Scientist: The target is the carbon storage regulator from Gammaproteobacteria, with this sequence: MLIISRKDAESIVIRPSDDVDPQTTLADLFQDGPIEITVFSAGGSRVKMGVQAPSQLSIWRKDAQDDVAA

The starting nanobody, numbered sequentially like the target, is: QVQLVESGGGLVQAGGSLRLSCAASGLTFSRYPMGWFRQAPGKEREFVAAIDVDGDTFYADSVKGRFTISRDNSKNTQYLQMNSLKPEDTAVYYCAALRSYGGRGTVGQDYWGQGTQVTVSS

Computed backbone of the complex, before any changes:
């Protein structure tokens, strides 16, 4: 599970990991369960949530700072 | 090797309190969000609470106002203070080190402890 908070106009992006086999079926991709997003708190300036996703999917912040994190 | 070791579980009467501890080794503790999950017999493991690297806290609705998560980076330990315990809180409680962001999305895997039993009697 990824724990994350987002504010107005911010996003998360879910996409295949770079190493996913292109022959992977939808049944195989989701065999361990669905993508599940649980909101823990929405009353403040930020939405607090948990994102559970299959291991073959990568979760990104829309404002991810690849050039800052490098 | 990553190790997460829970302690502080046990038997308590309804309305009572327990404090769980989780000592971590084999990882850079300050870089991991930490969490607690629980599993009752015949149920799926469910999220309880988490604390991120900046100290922001996340709670399942069922425990808000009763449970408080905290961390001490100098001791590589996280804590769950459980107050006003109910029989429904009876479960095995698992410590987790949760995967975090790298510069290109989520990196690594979650790490799990062996669990500690919490039993709340009526």
């Amino acid at each position: 599970m990824l724990i994350i908070s987002r504010k107005d106009a911010e996003s998360i992006v879910i996409r295949p990991s770079d190493d996913v086999d292109p022959q992977t079926t939808l049944a195989d991709l989701f065999q361990d369960g669905p993508i599940e997003i649980t909101v823990f708190s929405a009353g403040g300036s930020r939405v607090k949530m948990g994102v559970q996703a299959p291991s073959q999917l990568s979760i990104w912040r829309k404002d991810a700072q690849d050039d800052v994190a490098a | 090797q990553v190790q997460l070791v829970e302690s502080g579980g046990g038997l308590v009467q309804a309305g009572g309190s327990l404090r769980l501890s989780c000592a971590a080794s084999g990882l850079t503790f300050s870089r991991y969000p930490m969490g607690w999950f629980r599993q009752a017999p015949g149920k799926e493991r469910e999220f309880v609470a988490a604390i991120d690297v900046d100290g922001d806290t996340f709670y399942a609705d069922s425990v808000k106002g009763r449970f408080t998560i905290s961390r001490d980076n100098s001791k590589n330990t996280q804590y769950l203070q459980m107050n006003s315990l109910k029989p429904e809180d009876t479960a095995v409680y698992y410590c987790a080190a949760l995967r975090s962001y790298g510069g290109r999305g989520t990196v690594g895997q979650d790490y799990w402890g062996q669990g500690t039993q919490v039993t709340v009697s009526s």

Colleague: Every structure and binding outcome here is a prediction from a modeled complex, not a measurement.

Scientist: What does D110T do in the binder's CDR3?

Colleague: It is predicted to be tolerated, with no real change, so the baseline, our best design so far, keeps D110. Aspartate and threonine both hydrogen-bond to the backbone of target M1, which suggests that this contact can do without a negative charge.

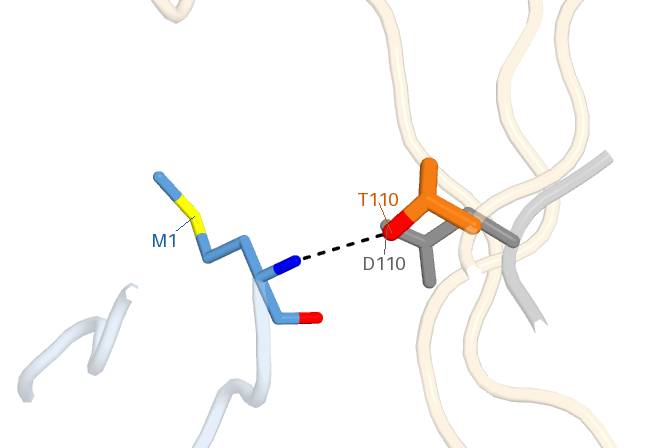
D110T beside target M1, with the old side chain in gray, the new one in orange and target residues in blue. Dashes in these pictures mark polar contacts in a single prediction; the text counts only contacts that most of the models share.

Scientist: And T106E, in the same loop?

Colleague: That is computed to be unfavorable, and T106 stays. The threonine rests against target L2 and I59 and hydrogen-bonds with the I59 backbone. With glutamate, the complex cannot be modeled reliably. A long, charged side chain may be a poor fit beside those nonpolar residues.

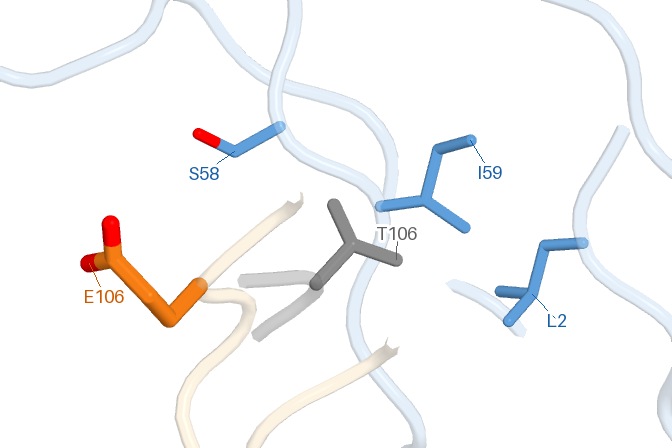
T106E with target L2, S58 and I59.

Scientist: What about D110E?

Colleague: This variant is predicted to bind more tightly and becomes the baseline. Glutamate makes the same kind of hydrogen bond to the backbone of target M1 as aspartate. Its extra methylene might let it reach more comfortably, though the contacts themselves show no difference.

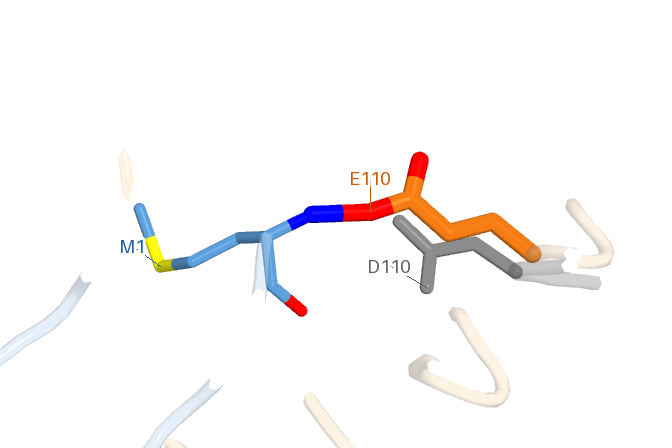
D110E beside target M1.

Scientist: How does T106F fare?

Colleague: It is inferior by the score, so threonine remains. Phenylalanine finds no stable contact to replace those with target L2 and I59. Binder K64 also loses its hydrogen bond to the backbone of target F40, and binder R104 comes off target W60. Since both glutamate and phenylalanine do worse, I suspect this loop arrangement needs a small residue here.

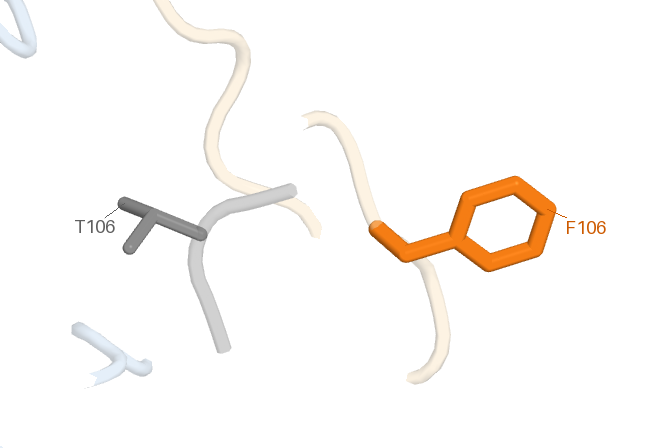
T106F, with the old binder laid onto the new pose.

Scientist: Suppose P33K in CDR1 comes together with Y101F and R104T in CDR3.

Colleague: The combination is predicted to be severely damaging and is dropped. In the baseline, P33 sits against target I3, Y101 against L2, I4 and R61, and R104 against W60. The variant has no dependable pose. Lysine's charge beside I3 is one possible problem, but the three replacements cannot be judged separately.

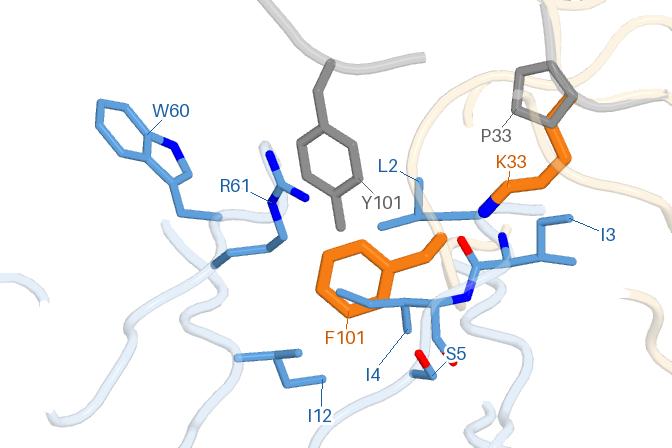
Y101F and P33K, with the variant laid onto the earlier pose, near target L2, I3, I4, W60 and R61.

Scientist: What happens with T57Q in CDR2?

Colleague: It is computed to be neutral, and the baseline keeps T57. This position hydrogen-bonds to target K48 through its own backbone, and glutamine preserves that bond, apparently without adding anything useful.

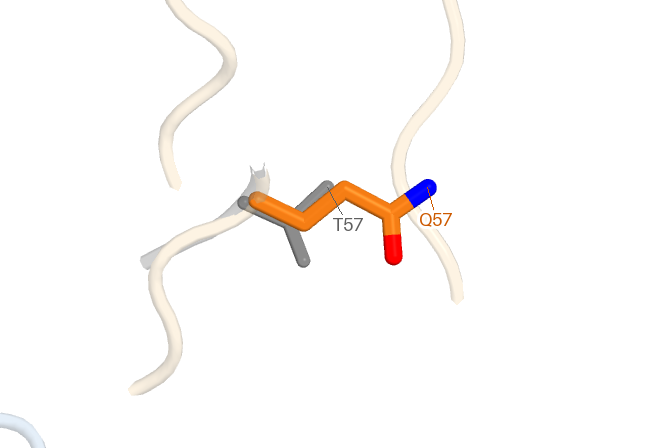
A close-up of the T57Q replacement.

Scientist: And P33N, Y101T and R104S together?

Colleague: That set is predicted to be advantageous, and all three enter the baseline. N33 lies against target I3 as proline did. T101 gives up tyrosine's contact with target I4 but keeps L2 and R61, adding a hydrogen bond to the I59 backbone and another from its own backbone to R61. S104 only grazes target S58 and W60.

Nearby, binder T106 trades its packing on target L2 and I59 for a backbone hydrogen bond to S58. Smaller side chains may let CDR3 lie closer along this target strand, but no single replacement can take the credit.

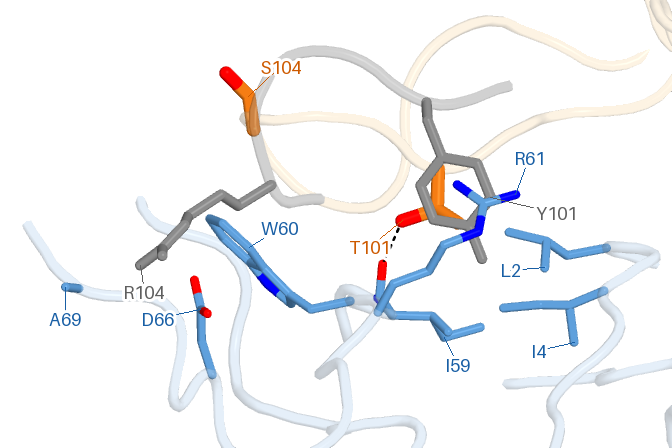
Y101T and R104S near target L2, I4, I59, W60 and R61.

Scientist: From there, what does T101F give?

Colleague: It is predicted to bind far more weakly, so T101 stays. The ring touches target L2, I4, W60 and R61, but threonine's hydrogen bonds to I59 and R61 disappear and the binder shifts. New contacts form: binder D52 makes a salt bridge with target K48, and binder L98 and R99 engage M1.

Meanwhile CDR2 loses its A50 contact with target I3, its T57 bond to K48 and its F58 contact with I4. The added packing seems not to repay those losses. Tyrosine fits in earlier designs, so the trouble may be specific to phenylalanine or to this remodeled loop.

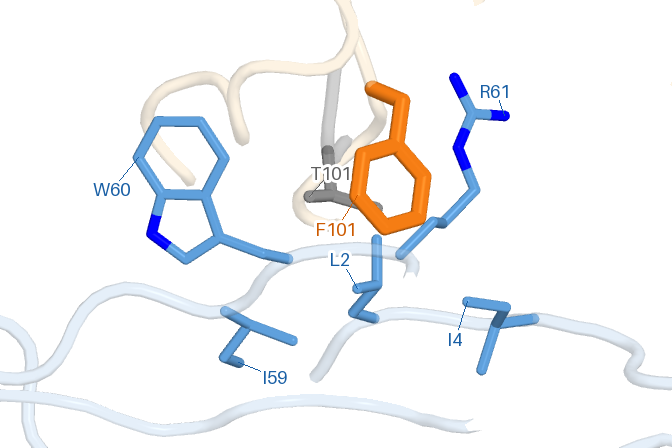
T101F with target L2, I4, I59, W60 and R61.

Scientist: What is the result of N33W?

Colleague: It is computed to be strongly unfavorable and is set aside. Asparagine fits against target I3, while tryptophan leaves the binder without a credible placement. The large indole may simply have no room there.

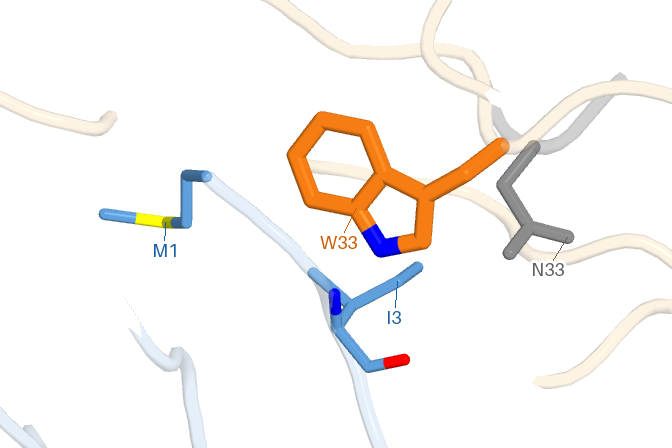
N33W near target M1 and I3, with the variant laid onto the earlier pose.

Scientist: How about T57I?

Colleague: That variant is far inferior by the score, and T57 is retained. The backbone hydrogen bond to target K48 survives, so the contacts don't explain the drop. Glutamine's tolerance in an earlier baseline hints at a preference for polar side chains here.

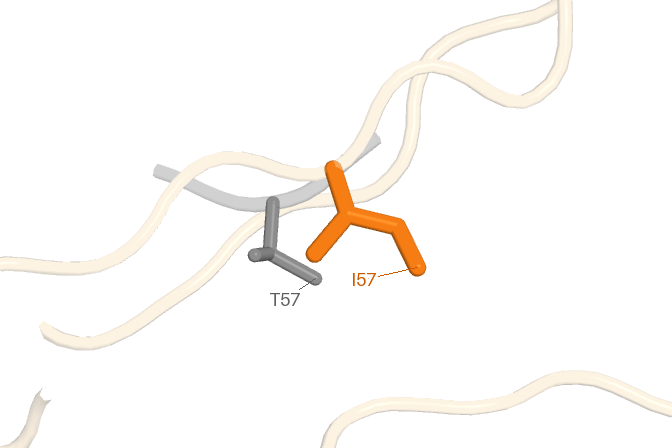
A close-up of the T57I replacement.

Scientist: What does E110M do?

Colleague: It is predicted to be very damaging, so we keep glutamate. E110 hydrogen-bonds to the backbone of target M1, and with methionine no trustworthy complex emerges. Aspartate, threonine and glutamate all offer a side-chain oxygen and all make that bond. Methionine has none, which plausibly accounts for the loss.

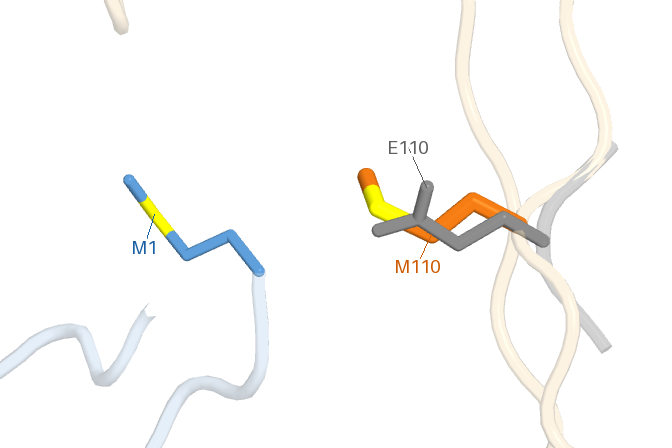
E110M beside target M1, with the variant laid onto the earlier pose.

Scientist: And L98M, near the start of CDR3?

Colleague: Binding is predicted to be much weaker, and leucine stays. L98 nestles against target I3, whereas the methionine variant has no well-defined pose. Both residues are hydrophobic, so leucine's branched, less flexible shape may be what matters.

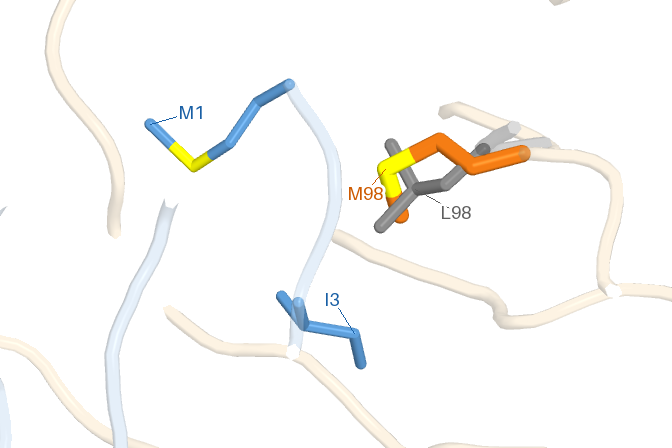
L98M near target M1 and I3, with the variant laid onto the earlier pose.

Scientist: What comes of N33D?

Colleague: It is computed to be highly unfavorable and is not kept. Asparagine's contact with target I3 gives way to an uncertain pose. Aspartate is nearly the same size, so the likely cost is burying a negative charge against a nonpolar side chain.

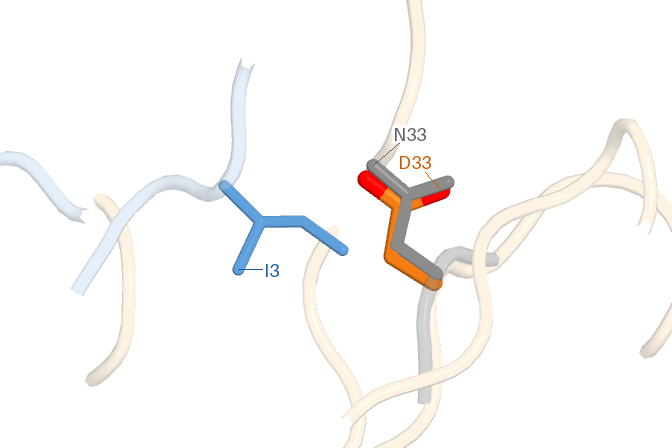
N33D beside target I3, with the variant laid onto the earlier pose.

Scientist: How does S100A in CDR3 compare?

Colleague: It is inferior by the score, leaving S100 in place. Serine and alanine both just brush target L2, so the contacts offer no explanation. The hydroxyl might help shape the loop, but that is a guess.

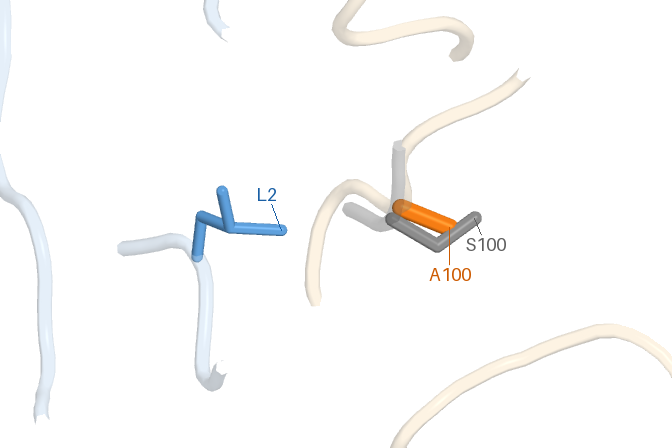
S100A beside target L2.

Scientist: What about I51T and D56F in CDR2, along with S104G?

Colleague: Together they are predicted to be severely damaging, and none is adopted. The modeled placement becomes unreliable. In the baseline, I51 only skims target I3, and S104 does the same at S58 and W60, while D56 forms a salt bridge with target K48. Phenylalanine cannot supply that charge pairing, which makes D56F a suspect, though this variant doesn't isolate it.

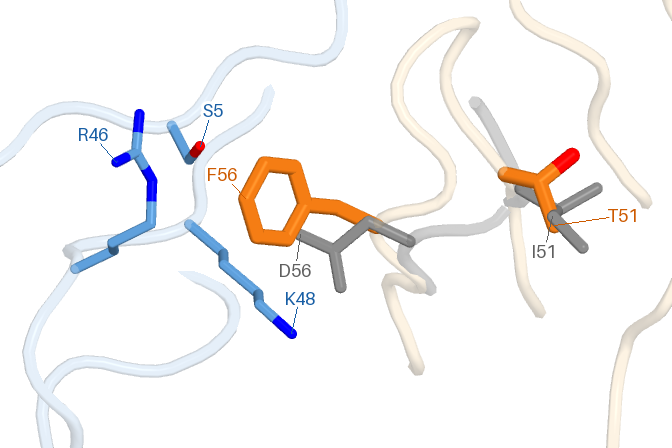
D56F and I51T with target S5, R46 and K48.

Scientist: And N33T?

Colleague: It is predicted to bind much more weakly, so N33 remains. No convincing pose is found, even though threonine is small and uncharged. Perhaps its branching close to the backbone fits badly beside target I3. With proline and asparagine accommodated, but not tryptophan, aspartate or threonine, this site seems to select for shape as well as size and charge.

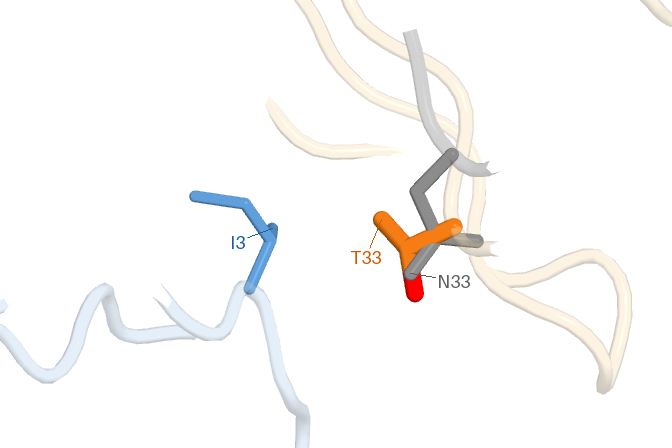
N33T beside target I3.

Scientist: What happens when L98A, G103S and G105F are combined in CDR3?

Colleague: The variant is computed to be very unfavorable and is discarded. Its position on the target is unresolved. Alanine shortens the side chain that meets target I3. Binder G103 lightly touches target W60, and G105 lightly touches S58, I59 and W60, so adding side chains could crowd that strand or restrict the loop. Any of these could contribute.

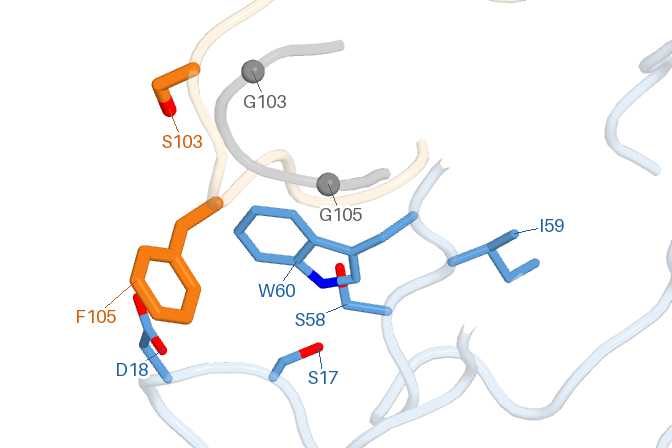
G105F and G103S near target S17, D18, S58, I59 and W60, with the variant laid onto the earlier pose.

Scientist: What does V107G do in that loop?

Colleague: It is predicted to bind more tightly and becomes the baseline. Neither valine nor glycine has a lasting target contact, but the pose shifts. Binder R99 now pairs backbone to backbone with target M1, lies against L2 and hydrogen-bonds to the A53 backbone. In exchange, binder T101 loses its backbone-mediated bonds with target I59 and R61, and T106 loses its bond to S58. Glycine's flexibility probably lets CDR3 settle differently, making the benefit indirect.

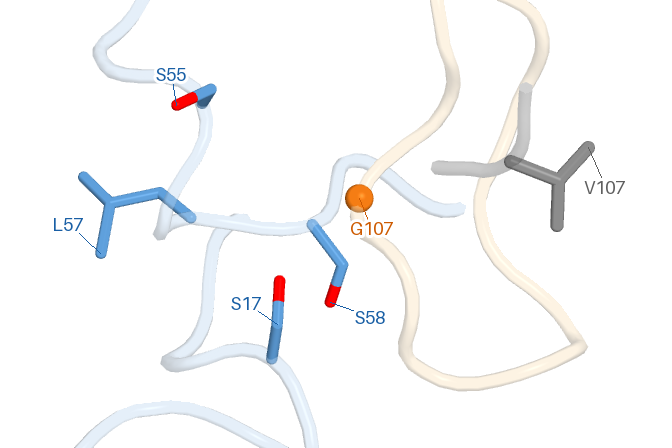
V107G near target S17, S55, L57 and S58, with the old binder laid onto the new pose.

Scientist: Which design comes out best overall?

Colleague: The one carrying P33N, Y101T, R104S, V107G and D110E. It is far superior to the start by the score, and its interface is modeled with confidence. Its sequence is: QVQLVESGGGLVQAGGSLRLSCAASGLTFSRYNMGWFRQAPGKEREFVAAIDVDGDTFYADSVKGRFTISRDNSKNTQYLQMNSLKPEDTAVYYCAALRSTGGSGTGGQEYWGQGTQVTVSS

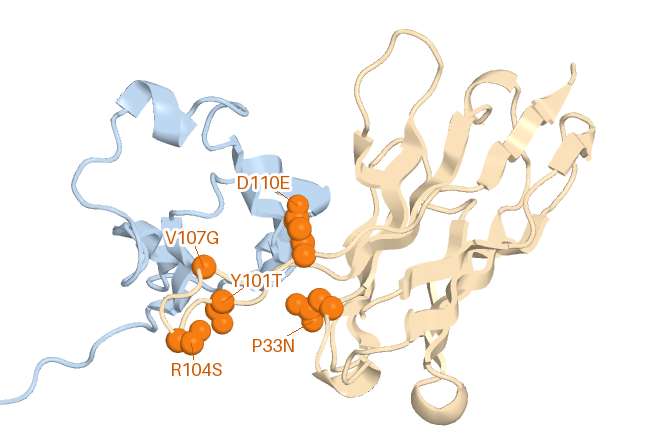
The whole final complex, with the target in pale blue, the binder in pale orange and side chains that differ from the start as orange spheres.

Scientist: So what does this target want from a binder?

Colleague: The predictions favor close packing around the target's first residues and F40. Binder framework residues F37 and F47 cover M1, with F47 also reaching F40, and F58 spans I3, I4, F40 and K48. Target I3 also meets binder N33, A50 and L98, where the favored choices include compact, uncharged asparagine at 33 and leucine at 98.

Polar contacts surround that patch. Binder D56 offers a negative charge to target K48, T57 bonds to it through the backbone, K64 reaches the F40 backbone, and glutamate at 110 is the preferred partner for the M1 backbone. In CDR3, R99 engages target M1, L2, A53 and L57, T101 packs on L2 and R61 while hydrogen-bonding to R61, and G102 pairs with the I59 backbone. Glycine at 107 appears to permit that arrangement.

The predictions disfavor tryptophan, aspartate or threonine at binder position 33, isoleucine at 57, methionine at 98 or 110, alanine at 100 and phenylalanine at 101, as well as glutamate or phenylalanine at 106 in the earlier loop. Overall, they favor keeping the aromatic packing and giving CDR3 small residues that let its backbone meet the target.